# Mutations in a minibinder against a Segetibacter acetyltransferase

The target was spermidine/spermine N(1)-acetyltransferase from Segetibacter: MAIEDFHIKKIDAEDAHLLSTVALKAYADHYLDLWYDDGKWYMEKYFSEERLLEEINDNNSLFFIAFFKDSPVGFLKLNIKASLERFEDKNSLELERIYLNKEATGNGIGKELIELTIKVAEENSKDLVWLKAMDTSEGPITFYKKMGFEIAGTHRLKHPLMKEELRGMVVMIKNLTGK

The starting design was a 73-residue minibinder: MRRVRIYLYDAGGDILYYVVVRVRSDEDDVDEVIRRALRRYFPFFDPEEVRKYRRSGSYSTGRRSFRYRIEIE

Co-folded model of the target and the binder:
Amino acid sequence: MAIEDFHIKKIDAEDAHLLSTVALKAYADHYLDLWYDDGKWYMEKYFSEERLLEEINDNNSLFFIAFFKDSPVGFLKLNIKASLERFEDKNSLELERIYLNKEATGNGIGKELIELTIKVAEENSKDLVWLKAMDTSEGPITFYKKMGFEIAGTHRLKHPLMKEELRGMVVMIKNLTGK
Amino acid sequence: MRRVRIYLYDAGGDILYYVVVRVRSDEDDVDEVIRRALRRYFPFFDPEEVRKYRRSGSYSTGRRSFRYRIEIE
């Protein structure tokens, strides 16, 4: 059986253009149908090089790019200190963005991005990792449950250009205190 | 199937690189797989130091210091 390596690199300010390119591609692969404008507003607002450079330079944000067959295929954004309502007594880390293009799906990269997230959380002495997932995303929710996350609440997005029936999210948590 | 996970950290403790190598169940030299991955992804790193200092440690190259960890499933 052939073994294919992949690697994940921490992103700094000089990588902002690459991150923008990866984020636009990975978002467009999966999420345009959420939006009345095919995601144009969202991508221009959140995945411009300028916006991403600002976020990279925020010392509470960590970005990583995943590479498969030497090509960038997705990215991870973590917020190191991110309190969650009803869990304010926990030292919590947010998995804010985990996106893979379609080419990378099914190669175990998503699992390793979650493992990296948990490793970062542990090394930062976090009690809790949390994320939001679209409540219609049955595959991803099942995947997160297999990784030890559980549903702990709901959230509703307030973006006017997002299709109203697709604004629902679940909040999922993973407790790290028993490690 | 076995997995080798290699973490490289900067001096501040942040993960700089995370490499996953999947190894065939019939692979008989996992250390050479590790050394090959280190040469490919961390060219400033002397892979022969892995044998000397186990699966974790610190490595300095002039003005830079790194910490590493290698986990084998």

The site comprised an exposed strand of the target, from Ile3 to Lys10, and a neighbouring helix bearing Lys111, Glu112, Leu116, Lys119 and Glu123. The binder's second strand paired with the target strand through backbone hydrogen bonds, while its first strand faced the helix. All structures and binding effects described here came from computation, and none was tested experimentally.

Each candidate was made from the best design so far, termed the reference, and compared with it. Mutated positions always belong to the binder.

## The pairing strand and the loop before it

Mutating Ile15 to Leu lowered predicted affinity. In the loop leading into the pairing strand, isoleucine had rested against the target's Phe64 and Leu116. The leucine candidate could not be placed reliably on the target, so its contacts were unknown. The two side chains differ in branching rather than size, suggesting that this hydrophobic patch was sensitive to shape.

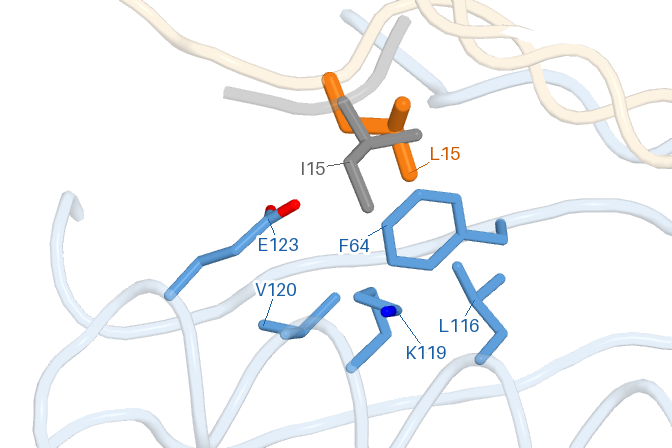
Ile15 to Leu near the target's Phe64 and Leu116, with the old side chain in gray, the new one in orange and target residues in blue. Only one of the repeated predictions is pictured each time, with dashes for its possible hydrogen bonds; the text goes by what most predictions agree on, which may be fewer bonds.

Val23 to Ile performed on a par with the reference in silico and was not kept. At this end of the pairing strand, neither residue made lasting contact with the target, so the added carbon apparently had little to engage.

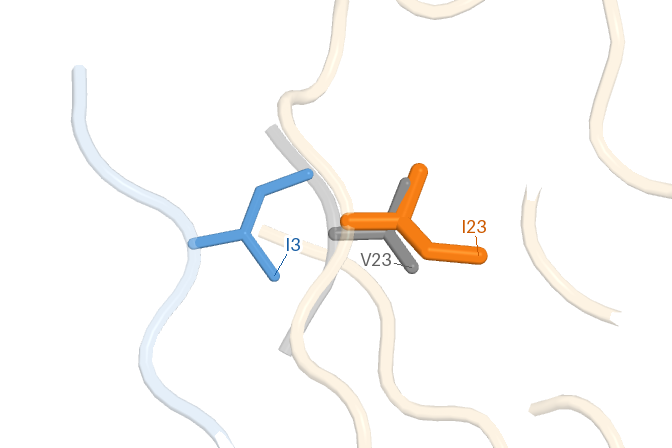
Val23 to Ile, shown with the target's Ile3.

With Tyr17 to Met, predicted affinity was higher, and the candidate became the reference. Tyrosine on the pairing strand had lain against the target's Lys9, whereas methionine reached both Lys9 and His7. A flexible, unbranched side chain may have fitted these neighbours better than a rigid ring. Elsewhere, binder Arg22 gained a backbone hydrogen bond with target Glu4, and binder Tyr41 a hydrogen bond to target Asp5.

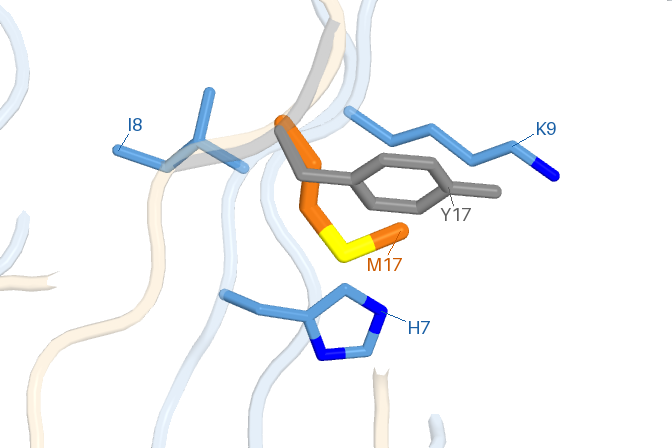
Tyr17 to Met beside the target's His7, Ile8 and Lys9.

Ile15 to Gly underperformed by a wide margin in silico. Isoleucine had covered the target's Leu116, and without it the binding orientation was uncertain. Glycine removes the hydrophobic side chain and loosens the backbone. Together with the leucine result, this suggested a need for both the bulk and the shape of isoleucine.

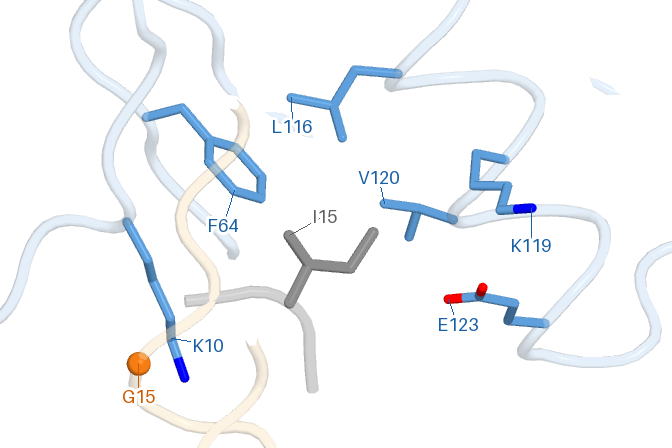
Ile15 to Gly, laid onto the earlier design's pose, with the target's Lys10, Phe64 and Leu116.

## The binder's first helix

Predicted affinity was essentially unchanged by Val33 to Ala, which was set aside. Valine had only grazed the target's Ile3, and alanine made no persistent contact. Binder Arg22 and Arg36 picked up contacts with target Glu4 and Met1, respectively, without evident benefit.

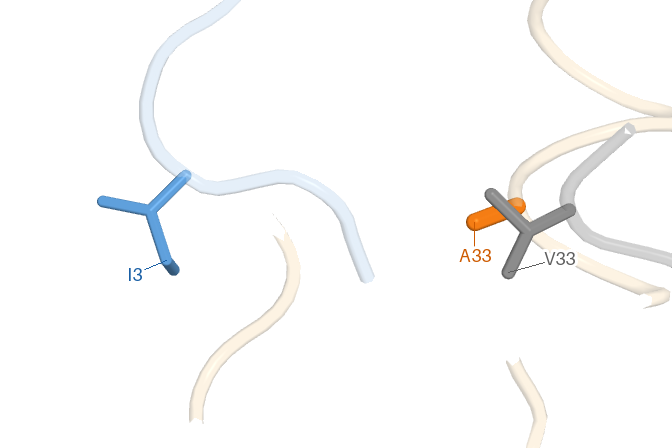
Val33 to Ala near the target's Ile3.

Arg40 to Lys likewise matched the reference in silico without replacing it. Arginine had formed salt bridges with the target's Asp5 and Asp70, and lysine retained only the one to Asp5. The Asp70 bridge therefore appeared dispensable when the positive charge was preserved.

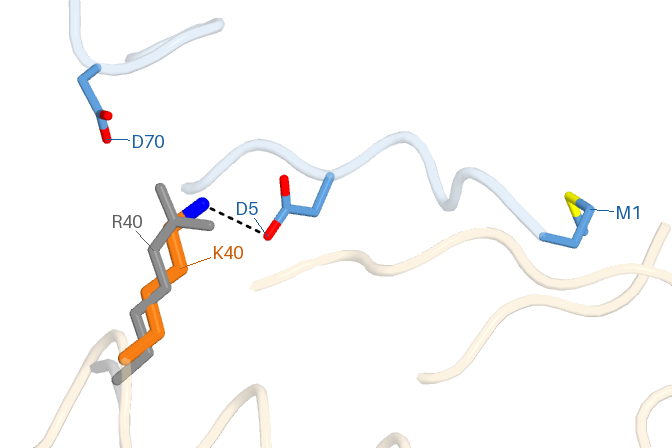
Arg40 to Lys with the target's Asp5 and Asp70.

## Charged positions and substitutions along the strands

Arg3 to Val gave a much higher predicted affinity and was carried forward. On the binder's first strand, arginine had formed a salt bridge with the target's Glu112, but it also sat close to the positively charged Lys111. Valine engaged neither. Relief of that repulsion, perhaps helped by valine's preference for strands, may have outweighed the lost bridge. New contacts also appeared between binder Arg22 and target Glu4, and from binder Val33 and Arg36 to target Met1.

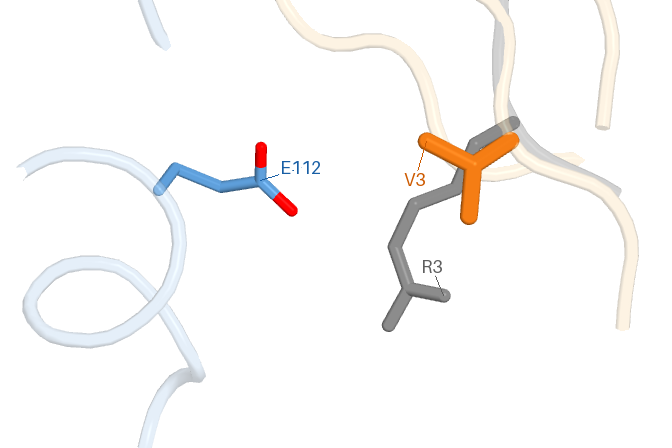
Arg3 to Val opposite the target's Glu112.

For Val19 to Glu, predicted affinity was far lower. Both side chains contacted the target's His7 from the pairing strand, but glutamate also placed a negative charge near its Asp5. The salt bridge from binder Arg40 to that aspartate disappeared, as did the contacts of binder Val33 and Arg36 with target Met1. Charge repulsion was the likely cause.

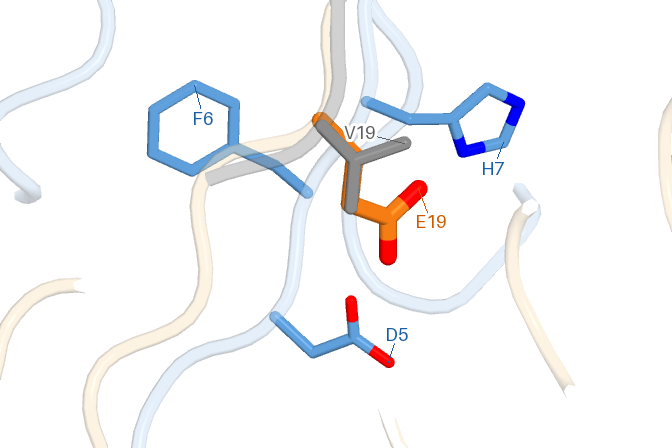
Val19 to Glu facing the target's Asp5, Phe6 and His7.

## Contacts flanking the paired strands

A candidate combining Arg24 to Ile with Tyr41 to Ser strongly underperformed in silico. In the loop after the pairing strand, arginine had leaned on the target's Ile3, a contact that isoleucine did not maintain. On the binder helix, tyrosine had covered the target's Asp5 and His7 and hydrogen-bonded to Asp5, whereas the short serine only brushed His7. Binder Arg22 also lost its backbone bond to target Ile3, and binder Glu27 and Val33 separated from target Met1. Neither mutation was tried alone, so the decline could not be apportioned.

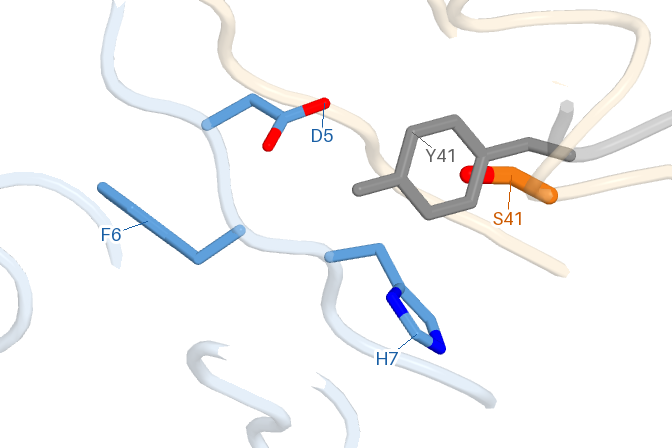
Tyr41 to Ser beside the target's Asp5 and His7.

Changing Tyr9 to Pro sharply lowered predicted affinity. Tyrosine had extended from the first strand to lie against the target's Glu123 and hydrogen-bond with it, while proline made no stable contact. Proline also lacks the amide hydrogen used in strand pairing and may have distorted the binder's sheet. The hydrogen bond from binder Glu27 to the backbone of target Met1 was lost too.

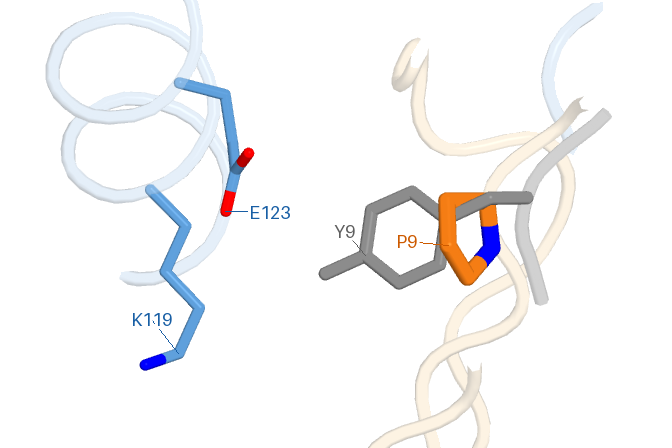
Tyr9 to Pro near the target's Lys119 and Glu123.

The reference outperformed Arg22 to Gln in silico. Arginine had secured the end of the pairing strand through backbone bonds to the target's Ile3 and Glu4, a salt bridge with Glu4 and a hydrogen bond to the backbone of Asn107. The shorter, neutral glutamine instead touched Ile3 and made a hydrogen bond involving the backbone with Asp5. Binder Arg24, Glu27 and Arg36 also lost contacts at the target's N-terminus, so arginine's reach and charge probably helped hold that segment in place.

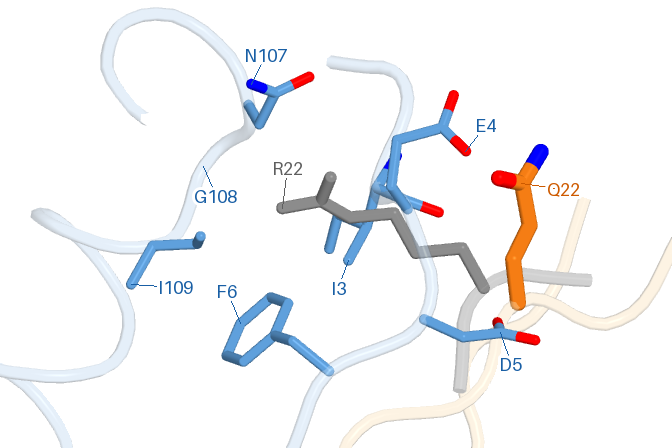
Arg22 to Gln with the target's Ile3, Glu4, Asp5 and Asn107.

Glu27 to Ala left predicted affinity about level and was not adopted. It removed a hydrogen bond from this binder loop to the backbone of the target's Met1, and binder Arg36 lost touch with the same residue. These contacts with the chain terminus seemed to contribute little.

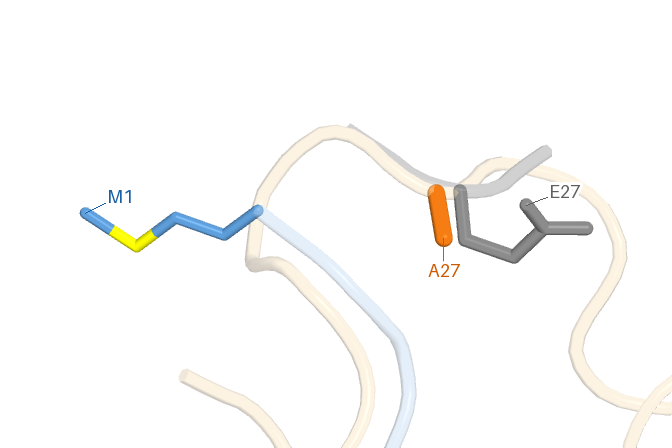
Glu27 to Ala near the target's Met1.

## Side-chain size on the pairing strand and helix

Tyr18 to Leu together with Asp31 to Ser outperformed the reference in silico, and both mutations were retained. Leucine preserved the backbone bond to the target's Ile8 and the hydrophobic contacts with Ile8 and Leu116, but gave up tyrosine's contact and hydrogen bond with Glu112. Position 31, on the binder helix, had no regular target partner as either residue. Binder Val19 lost contact with target His7, and binder Arg36 with target Met1. An aliphatic side chain may have suited the Ile8 and Leu116 surface, although an indirect contribution from Ser31 could not be excluded.

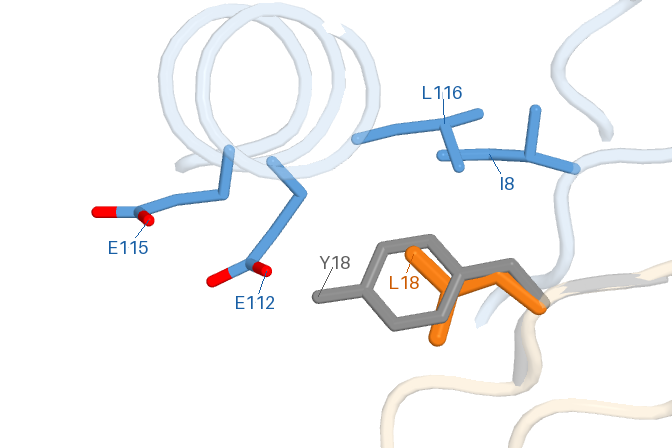
Tyr18 to Leu among the target's Ile8, Glu112 and Leu116.

Predicted affinity was lower for Val21 to Ala. Valine had sat against the target's Asp5, whereas alanine made only glancing contact with Glu4 and Asp5. The smaller residue probably left the paired strands less well packed, and it is also a weaker strand former.

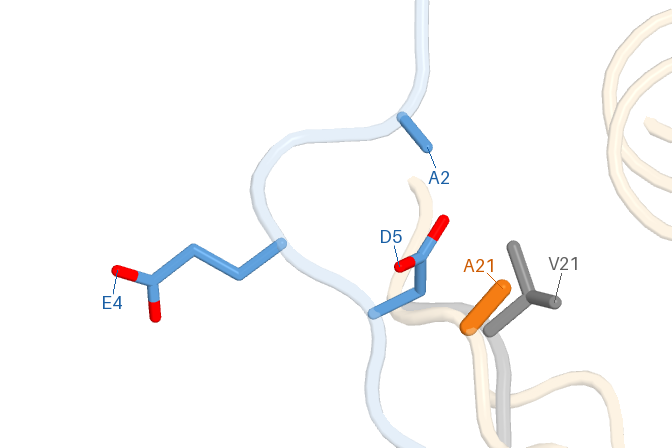
Val21 to Ala beside the target's Glu4 and Asp5.

Ala37 to Val underperformed in silico, although neither residue at this helix position engaged the target consistently. Binder Val19 regained its contact with target His7, while binder Tyr41 no longer lay against target Asp5. The contacts offered no clear explanation, but a branched side chain may have fitted the helix poorly.

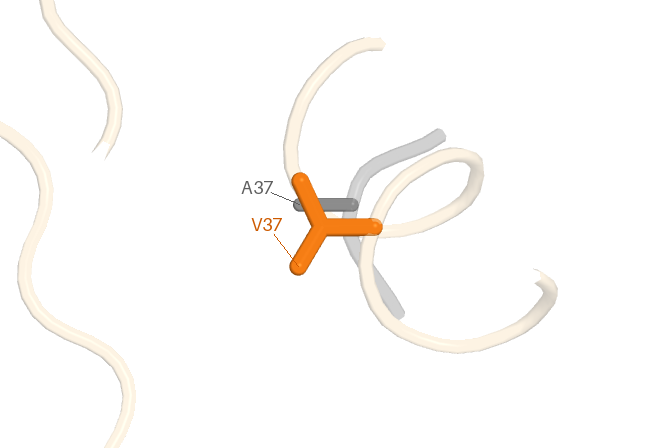
Ala37 to Val, with no target residue close enough to be drawn.

Pairing Val23 to Ala with Phe66 to Lys lowered predicted affinity. Val23 had lightly touched the target's Met1 and Ile3, which alanine did not. Position 66, on the binder's fourth strand, had no sustained target contact before or after. The decline came despite a restored contact between binder Val19 and target His7 and a new salt bridge between binder Glu73 and target Lys119. Poorer packing within the binder was a possible cause, but neither mutation was isolated.

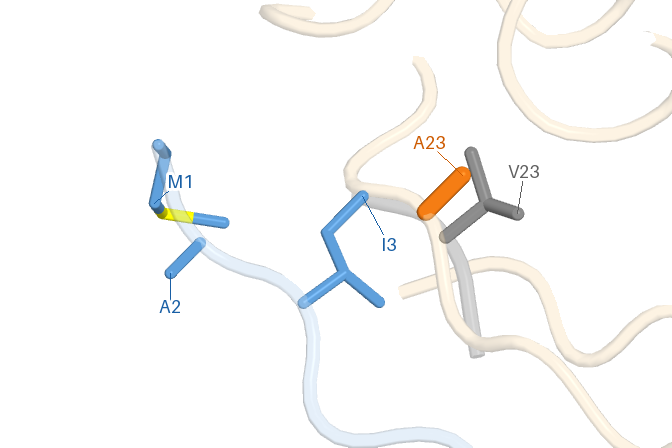
Val23 to Ala near the target's Met1, Ala2 and Ile3.

## The resulting interface

The best design carried Arg3 to Val, Tyr17 to Met, Tyr18 to Leu and Asp31 to Ser. It far outperformed the starting design in silico, and its interface was modelled with confidence.

Its sequence was: MRVVRIYLYDAGGDILMLVVVRVRSDEDDVSEVIRRALRRYFPFFDPEEVRKYRRSGSYSTGRRSFRYRIEIE

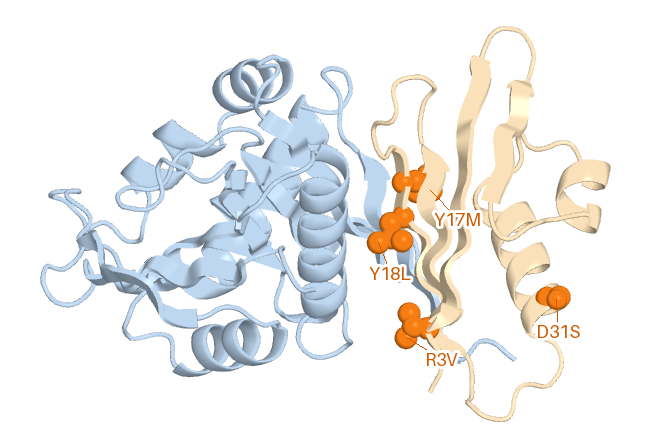
The final complex, with the target in pale blue, the binder in pale orange and side chains that differ from the start as orange spheres.

The predictions favored a binder that paired its backbone, through positions 16, 18, 20 and 22, with the target strand from Ile3 to Lys10. Along this stretch of the binder, they favored isoleucine at 15 against target Leu116, flexible methionine at 17 across His7 and Lys9, valine at 19 and 21, and a long, positive arginine at 22 reaching Glu4 and Asn107. Tyrosine at binder position 9 was preferred to proline opposite target Glu123, and either arginine or lysine served at 40 near Asp5. Paired mutations gave weaker support for leucine at 18, against target Ile8 and Leu116, and tyrosine at 41, over Asp5 and His7.

The predictions disfavored arginine at binder position 3 near target Lys111, even with a salt bridge available, and negative charge at 19 near target Asp5. They also argued against reshaping or removing the side chain at 15, shrinking the one at 21, and placing valine at 37.